Biochemist: The site on this YdhG-like domain-containing protein, from the Parcubacteria group, mixes acidic, basic and hydrophobic side chains across helices and loops. How does a nanobody complement one charge without running into its neighbor?

The target is: MIKTDIHLDELTEKSELLKRLHEVVLSAHPKIEHRLFPIYIVYSLGEQTVALIYYKGKLVKEGGLYIGLHLNEPPKNKKFVSAADIKYLGITHGAHVKNVGQLTPQALDTIRAIGRI

The starting nanobody is: QVQLVESGGGLVRTGGSLRLSCAASGSILKHSIVKWYRQAPGLQREWIATIYNPGRISYASSVEGRFTGSRENEETVYLYLNNLEPEDTAVYYCEVFSLDTGRDYWGQGTQVTVSS

A model of the two together, with the target as the first chain:
């Protein structure tokens, strides 16, 4: 299996938003692991998928990224809406993120909630 | 007011060691992502290490095995520099991204000079 470090480094070097969002997800819990796929990154804590980031493909065709989260309770931040249409097991809510300025304190707290399983 | 200050730089011989500190007043380090960079005169800024919150640390290949990051309290992050070489000579900077404020903070840098 291809290790993701080389390819992910290239992606994050070209996108400060992806680099920051990736770092924020990893900061939610020290044991979060990730795997790189052709159009998204999947984050897991044990066997539980806790987040994903689409960086390519139809979901982000207008630019930016889509972040999906596993949340046990409805988020207070209204930008995170139901992700039922994504049809990805474990992912309950998500948001489109166009720039780092959209990572407000409330958005960051919402993302970090994935570590409180 | 939040202040971010690097310290611990100095002059050392090849093979020597230093401990750099990234210290902040206030709470910006409590929940943060801390990055270390360095810049030698006439060169582009080089990423060295990322110290996540909590626990995880990533290093550039140029320094892995020689440099070690540490988060020892809520007000200070350290970078231990071992087996220093003349090419490690640079101004070292920390950048703090606070997960509580959503903002980046930079210090003024600390000079490291490694002589042969």
């Amino acid at each position: 299996m291809i290790k993701t470090d080389i390819h992910l480094d290239e992606l994050t070097e070209k996108s400060e938003l992806l680099k920051r969002l990736h770092e924020v997800v990893l900061s939610a819990h020290p044991k979060i692991e990730h795997r790189l796929f052709p159009i998204y990154i999947v984050y897991s804590l044990g066997e539980q998928t806790v987040a994903l980031i689409y960086y390519k493909g139809k979901l982000v065709k207008e630019g930016g990224l889509y972040i999906g989260l596993h949340l046990n309770e409805p988020p207070k931040n209204k930008k995170f809406v139901s992700a039922a249409d994504i049809k990805y097991l474990g992912i309950t809510h998500g948001a489109h993120v166009k720039n780092v300025g959209q990572l407000t304190p409330q958005a960051l707290d919402t993302i970090r909630a994935i570590g409180r399983i | 007011q939040v202040q971010l200050v690097e310290s611990g730089g100095g002059l050392v011989r090849t093979g020597g060691s230093l401990r750099l500190s990234c210290a902040a007043s206030g709470s910006i380090l409590k929940h943060s992502i801390v990055k270390w960079y360095r810049q030698a005169p006439g060169l582009q800024r080089e990423w060295i290490a990322t110290i996540y919150n909590p626990g995880r640390i990533s290093y550039a290949s140029s320094v892995e095995g020689r440099f070690t990051g540490s988060r020892e309290n809520e007000e200070t992050v350290y970078l231990y520099l071992n087996n220093l070489e003349p090419e490690d000579t640079a101004v070292y900077y920390c950048e703090v991204f606070s997960l509580d404020t959503g903002r980046d903070y930079w210090g003024q840098g600390t000079q490291v000079t490694v002589s042969s």

Structural biologist: All structures and outcomes here come from calculation, not from experiment. Numbering is sequential along each chain, with no antibody scheme.

Biochemist: Take S58E/L99M. Binder Ser58 in CDR2 has no lasting contact, while Leu99 in CDR3 rests on target Val24 and Arg112.

Structural biologist: Predicted binding is improved, and this becomes the working design. Glu58 grazes target Leu26, and Met99 adds target Leu108 to leucine's contacts. The longer side chain may cover that patch better, but either replacement could be responsible.

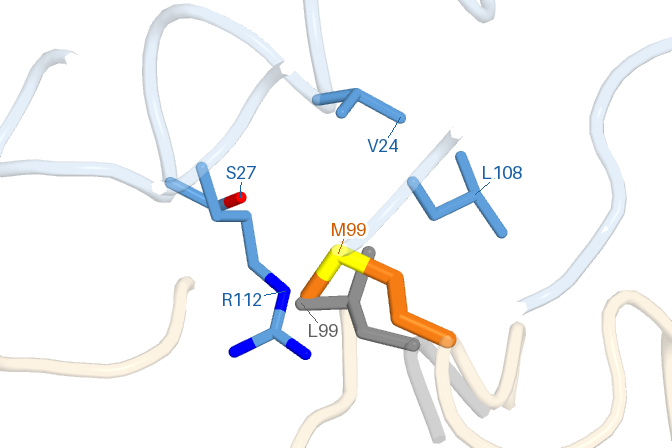
L99M, with the old side chain gray, the new one orange, and target Val24, Leu108 and Arg112 blue. Only one of the repeated predictions is pictured each time, with dashes for its possible hydrogen bonds; a bond that most other predictions lack is treated as absent in the text.

Biochemist: What about K35H/D100S? Binder Lys35 in CDR1 pairs with target Glu23 near Lys19, and binder Asp100 sits near target Asp109.

Structural biologist: Computed binding drops sharply, with no reliable placement on the target. Histidine is shorter and mostly neutral, so losing the salt bridge probably outweighs any relief from like charges.

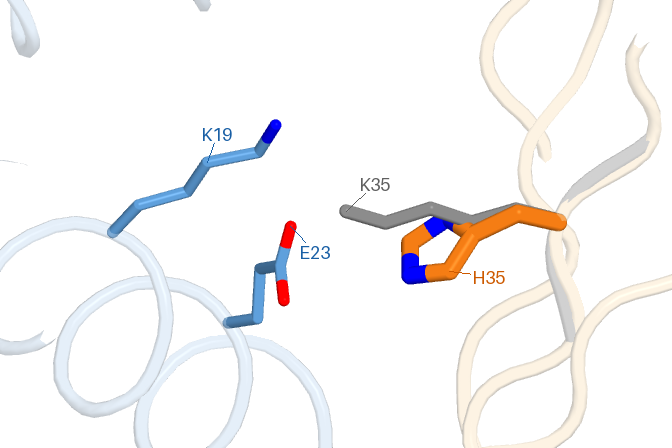
K35H overlaid on the earlier pose, with target Lys19 and Glu23.

Biochemist: And N53L/M99D? Binder Asn53 skims target Ser27, and Met99 covers target Val24, Leu108 and Arg112.

Structural biologist: A large predicted loss, leaving the pose uncertain. Burying aspartate against valine and leucine is likely costly, even with arginine nearby.

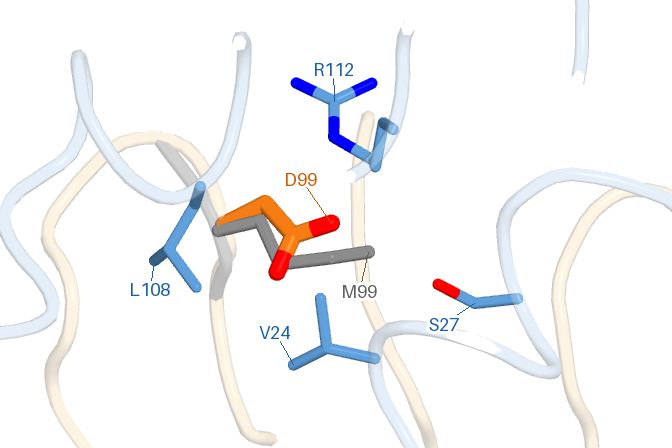
M99D overlaid on the earlier pose, with target Val24, Leu108 and Arg112.

Biochemist: H31Y/R56N/E58D/M99F changes Glu58 and Met99 along with His31, which leans on target Arg112, and Arg56, which lies on target Leu26 and hydrogen-bonds to the backbone of Pro30 and Ile32.

Structural biologist: That is computed to be very unfavorable, and no dependable pose emerges. Asparagine probably cannot reach that backbone, though any of the replacements may contribute.

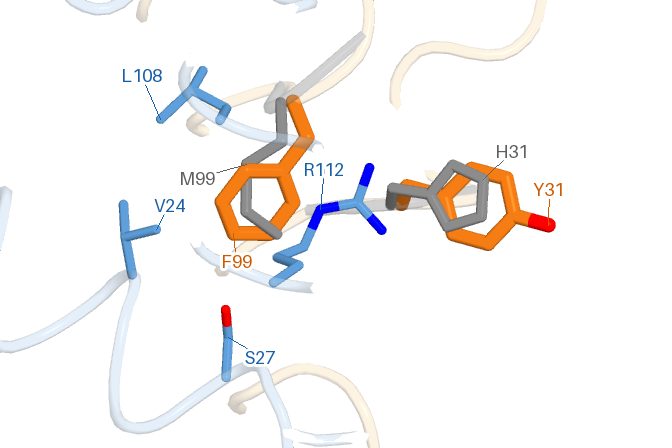
M99F and H31Y overlaid on the earlier pose, with target Val24, Leu108 and Arg112.

Biochemist: N53W/F97L alters Asn53, beside target Ser27, and Phe97, which lies against target Arg20 and Leu108.

Structural biologist: Predicted binding is greatly reduced, and the new contacts are uncertain. Leucine may miss the flat ring's packing against arginine, or tryptophan may crowd the helix.

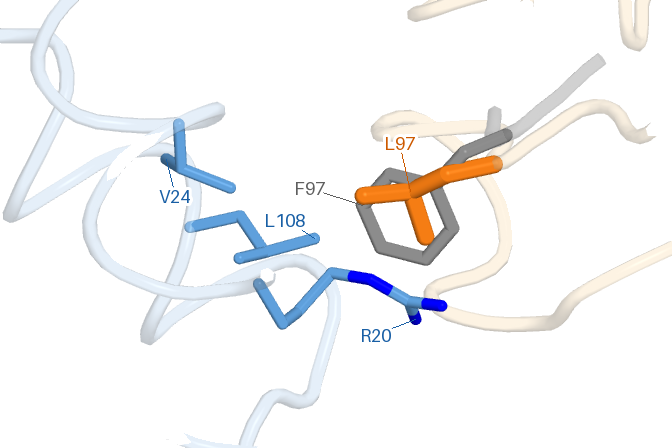
F97L with target Arg20, Val24 and Leu108.

Biochemist: How does I33V/Y52D/R56H/G102L fare? Ile33 meets target Glu23, Val24 and Ser27, and Tyr52 meets target Glu23, Leu26 and Ser27. Arg56 holds the target loop, while Gly102 brushes target Leu103, Pro105 and Leu108.

Structural biologist: It is predicted to destabilize the complex severely, with no clear pose. Trading an aromatic ring for an acid beside target Glu23 is one plausible cause among several.

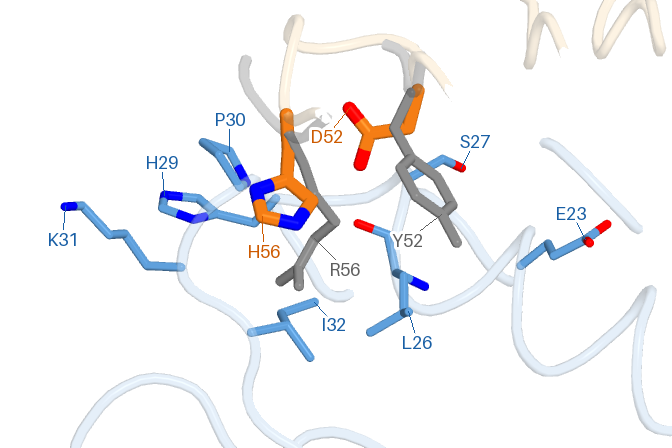
R56H and Y52D overlaid on the earlier pose, with target Glu23, Leu26, Pro30 and Ile32.

Biochemist: Consider K35R/P54F/M99L/R103K. Lys35 pairs with target Glu23, Pro54 just reaches target Pro30, Met99 covers the patch around target Val24, and Arg103 has no regular partner.

Structural biologist: Computed binding goes up, and all four enter the working design. Arg35 bridges target Glu16 and Glu23 and lies along Lys19, despite the positive charge there and at Arg20. Phe54 spreads over target Ser27 through Pro30, Leu99 meets target Ser27 and Arg112, and Lys103 stays free. Binder Thr50 gains a hydrogen bond to target Glu23 and binder Glu95 a salt bridge to target Arg20, while His31 leaves target Arg112. Arginine's broad charged group and the added loop contact are plausible contributors.

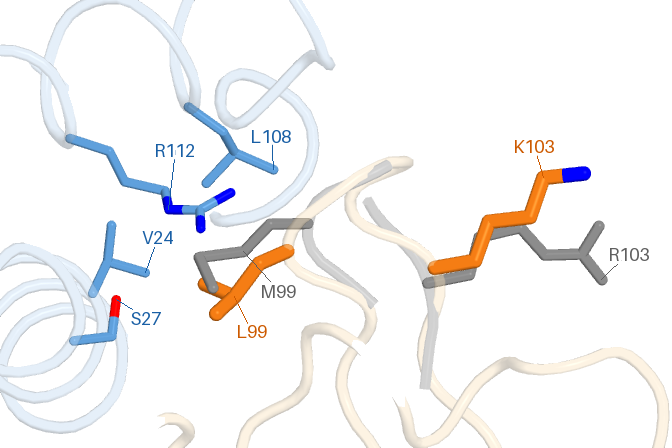
M99L and R103K with target Val24, Ser27, Leu108 and Arg112.

Biochemist: What of R35K/E58S? Arg35 spans those target glutamates, and Glu58 now lightly touches target Met1, His22 and Leu26.

Structural biologist: Predicted binding is reduced. Lys35 keeps target Glu23 but misses Glu16, Ser58 finds no steady partner, and binder Thr50 loses target Glu23. Lysine seems less able to support this network, although serine may share the blame.

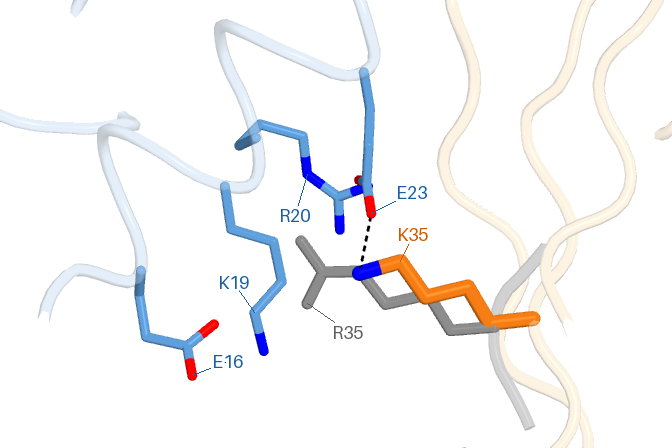
R35K with target Glu16, Lys19, Arg20 and Glu23.

Biochemist: And I33P/D100V? Ile33 sits on target Glu23, Val24 and Ser27, and Asp100 now pairs with target Arg112.

Structural biologist: The predicted loss is large, with no trustworthy pose. Proline may distort the binder's backbone, and valine cannot form the salt bridge.

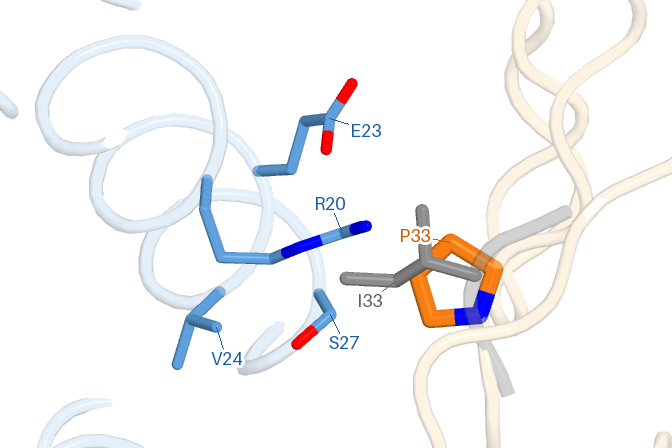
I33P overlaid on the earlier pose, with target Glu23, Val24 and Ser27.

Biochemist: T50N/G102N replaces Thr50, which packs against and hydrogen-bonds to target Glu23, and Gly102, which grazes target Leu103 and Leu108.

Structural biologist: Computed binding goes far down. Yet Asn102 hydrogen-bonds to target Arg20 and the backbone of target Val100 and Leu103. Asn50 keeps its hydrogen bond but loses the packing, and salt bridges vanish from binder Arg35 to target Glu16 and from binder Glu95 to target Arg20. The new bonds apparently cannot repay the disrupted network.

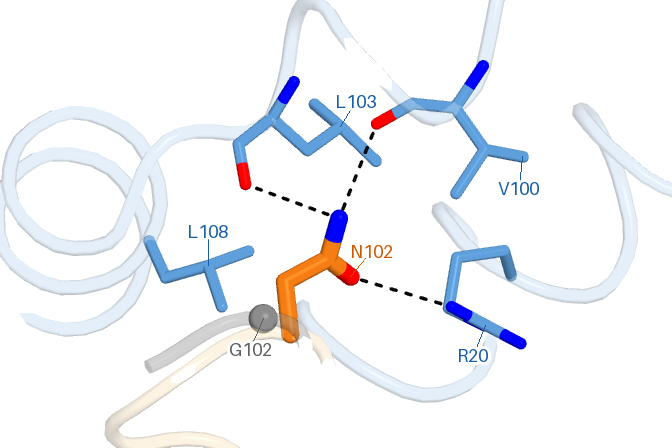
G102N with target Arg20, Val100, Leu103 and Leu108.

Biochemist: What does I33T/R56W do, given Ile33's place on the target helix and Arg56's bonds to the target loop?

Structural biologist: It is computed to be strongly unfavorable. The pose shifts, and Thr33 hydrogen-bonds to target Glu23, but Trp56 makes no lasting contact. Binder Thr50 and Tyr52 lose target Glu23 and Leu26, respectively. Arginine's reach and hydrogen-bond donors may anchor this edge.

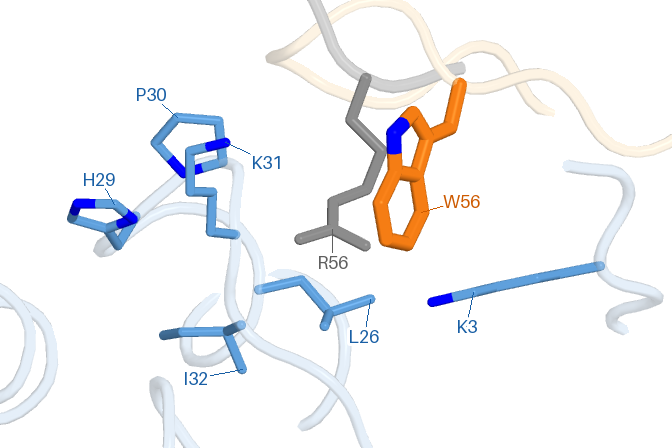
R56W with target Leu26, Pro30 and Ile32.

Biochemist: Take R35K/F54P, with Arg35 on target Glu16 and Glu23, and Phe54 across target Ser27 through Pro30.

Structural biologist: Computed binding goes down. Pro54 touches only target Pro30. Again Lys35 misses target Glu16 and binder Thr50 loses target Glu23, which strengthens the case for arginine without isolating it.

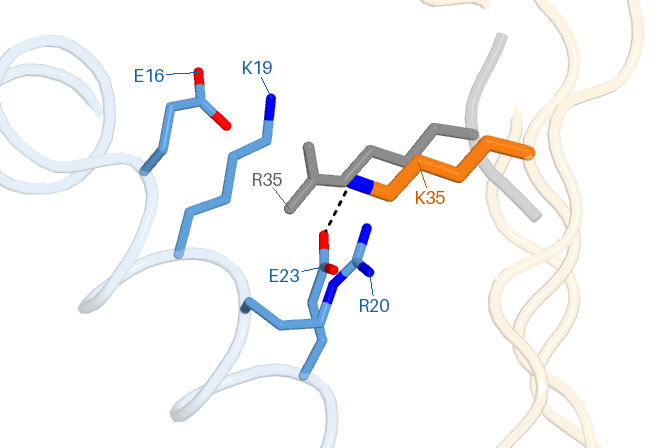
R35K among target Glu16, Lys19, Arg20 and Glu23.

Biochemist: In R35S/T50V/Y52R/F97I, the first three old residues all touch target Glu23, while Phe97 meets target Arg20, Leu103 and Leu108.

Structural biologist: Predicted binding is much reduced, and the pose is unresolved. Serine and valine probably dismantle the polar network around target Glu23, and both aromatic rings disappear too.

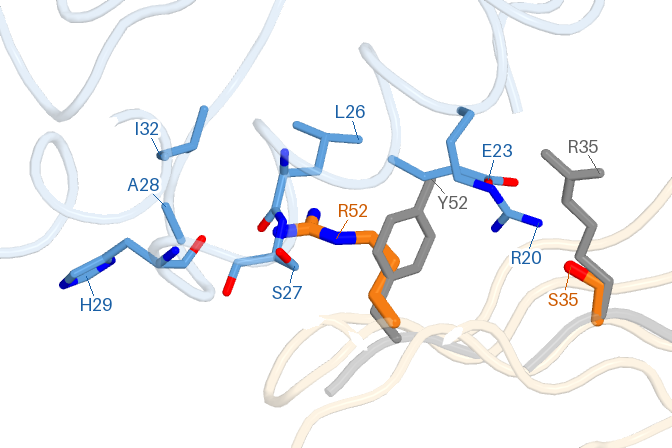
Y52R and R35S overlaid on the earlier pose, with target Arg20, Glu23 and Leu26.

Biochemist: How about F54N/G102A? Phe54 covers the end of the target helix, and Gly102 skims target Leu103 and Leu108.

Structural biologist: A predicted gain, so both join the working design. Asn54 hydrogen-bonds to the backbone of target Leu26 and Ser27 while still touching Pro30. Ala102 rests on target Pro105, and binder Glu58 gains a hydrogen bond to target His22, though Ile33 leaves target Val24 and Leu99 leaves target Ser27. An amide may suit the carbonyls exposed where a helix ends, and alanine's methyl may help too.

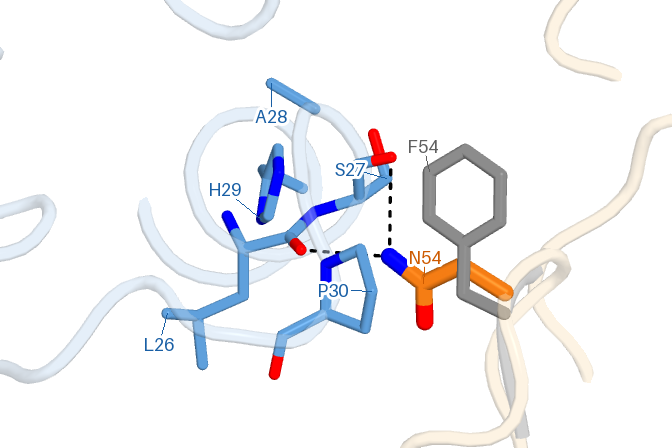
F54N with target Leu26, Ser27 and Pro30.

Biochemist: Y52Q/N54W/R56F/E58Q lies wholly in CDR2. Tyr52 covers target Glu23, Leu26 and Ser27, Asn54 and Arg56 bond to target backbone, and Glu58 bonds to target His22.

Structural biologist: This variant is predicted to destabilize the complex greatly, without a credible pose. Bulky rings probably cannot reproduce those backbone hydrogen bonds.

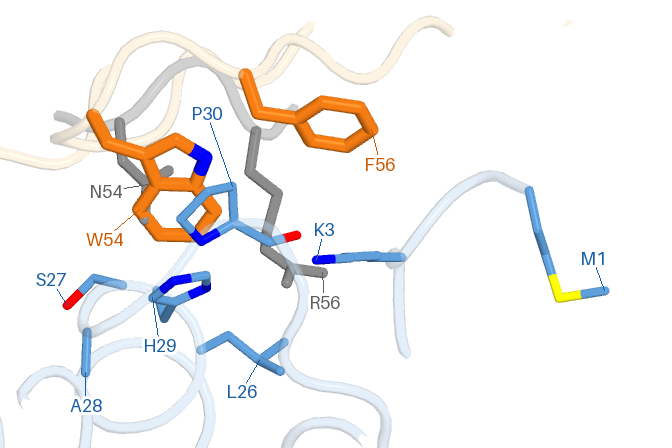
N54W and R56F with target Leu26, Ser27 and Pro30.

Biochemist: And T50H/N54L, where Thr50 bonds to target Glu23 and Asn54 to target Leu26 and Ser27?

Structural biologist: Computed binding falls steeply. In a shifted pose, His50 retains target Glu23, but Leu54 has no steady contact, and binder Arg35 and Trp47 come off target Lys19. Leucine's lack of a polar group or histidine's bulk could explain it.

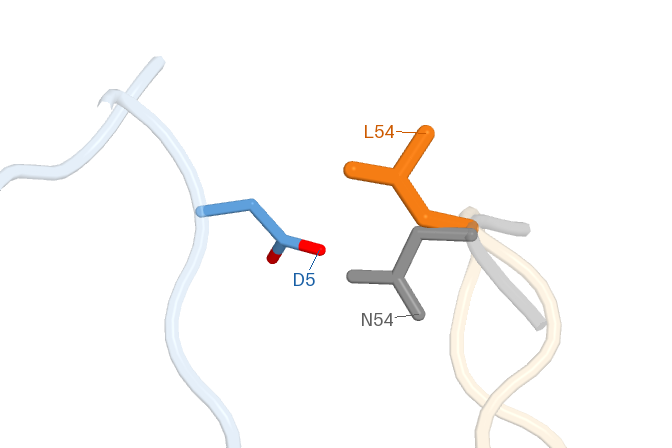
N54L with target Asp5, the old binder overlaid on the new pose.

Biochemist: Consider N53E/N54S/E95D/D100W. Asn53 grazes target Ser27 and Arg112, Asn54 caps the target helix, Glu95 pairs with target Arg20 near Glu16, and Asp100 brushes target Pro105.

Structural biologist: The predicted loss is heavy, and no placement is convincing. Serine and aspartate may fall short of their partners, but the effects cannot be separated.

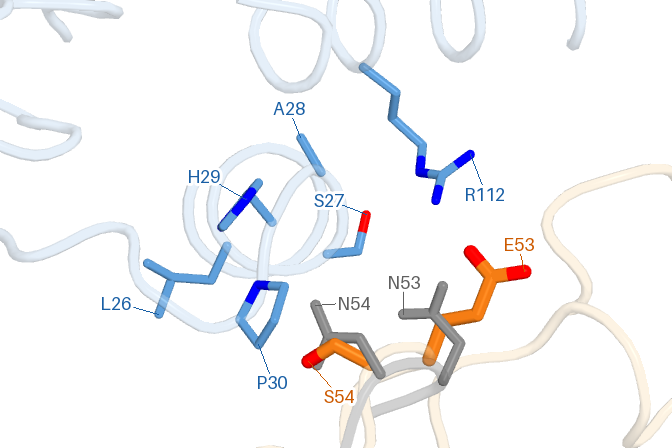
N54S and N53E overlaid on the earlier pose, with target Leu26, Ser27 and Arg112.

Biochemist: What happens with E58W/L99Y? Glu58 bonds to target His22, and Leu99 lies against target Arg112.

Structural biologist: The pair is computed to be highly unfavorable. The nanobody sits differently, with Trp58 on target Asp5 and Tyr99 on target Leu26, Ser27 and Pro30. Perhaps the larger rings do not fit the earlier arrangement.

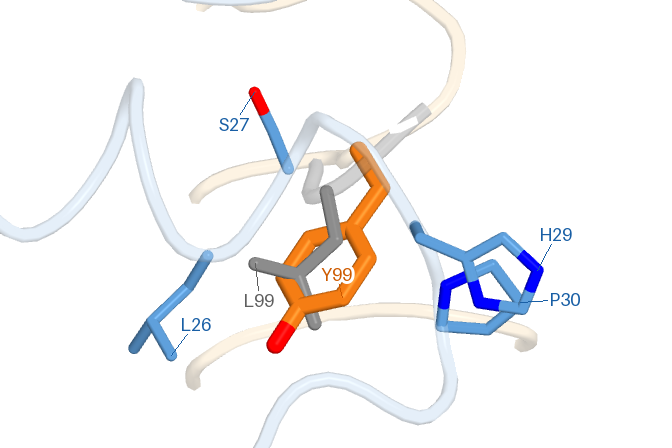
L99Y with target Leu26, Ser27 and Pro30, the old binder overlaid on the new pose.

Biochemist: And N54I/A102L? Asn54 bonds to the target's helix end, and Ala102 touches target Pro105.

Structural biologist: Predicted binding is sharply reduced, with the pose in doubt. Isoleucine cannot make the amide's hydrogen bonds, and leucine may be too large beside target Pro105.

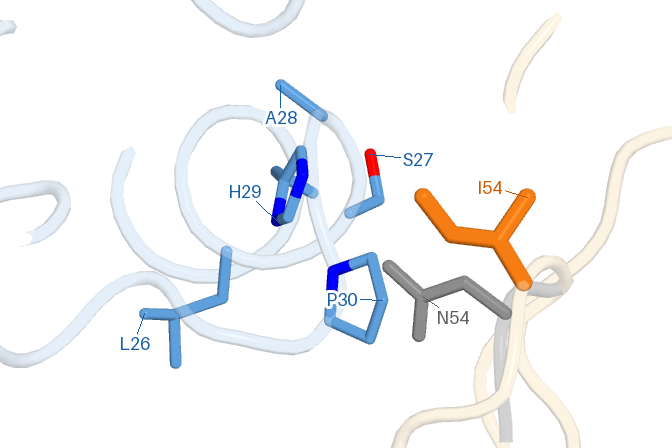
N54I with target Leu26, Ser27 and Pro30.

Biochemist: Which design is best overall?

Structural biologist: The working design carrying K35R/P54N/S58E/G102A/R103K, whose predicted binding is greatly improved over the start, with a confidently modelled interface. Its sequence is: QVQLVESGGGLVRTGGSLRLSCAASGSILKHSIVRWYRQAPGLQREWIATIYNNGRIEYASSVEGRFTGSRENEETVYLYLNNLEPEDTAVYYCEVFSLDTAKDYWGQGTQVTVSS

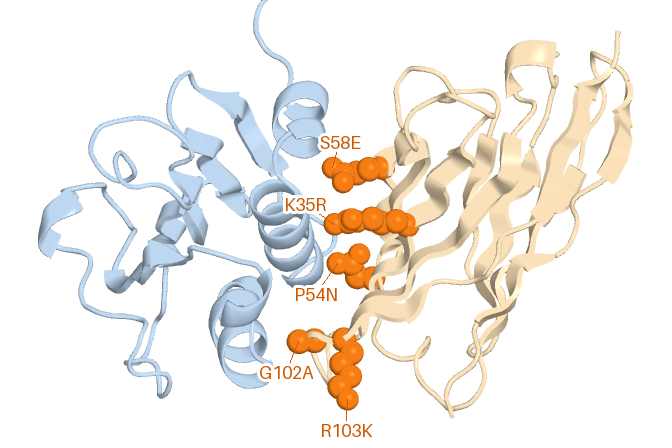
The final complex, with the target pale blue, the binder pale orange, and side chains that differ from the start as orange spheres.

Biochemist: So what does this target want from a binder?

Structural biologist: The predictions favor a polar network along the helix: binder Arg35 spanning target Glu16 and Glu23, supported by binder Thr50, with binder Glu95 and Asp104 at target Arg20 and binder Glu58 at target His22. Where the helix becomes a loop, they favor donors to the target backbone, supplied by binder Asn54 and Arg56.

Packing surrounds these bonds. The binder's Ile33, Trp47 and Tyr52 lie along the helix, its Phe97 on target Arg20 and Leu108, its Leu99 on target Arg112, and its small Ala102 on target Pro105. Methionine also appears acceptable at 99, as does phenylalanine at 54.

The predictions disfavor variants that shorten binder residue 35, replace Arg56, put acids at 52 or 99, or add bulk at 99 or beyond alanine at 102. Every variant combines replacements, so each preference for a single position remains an inference.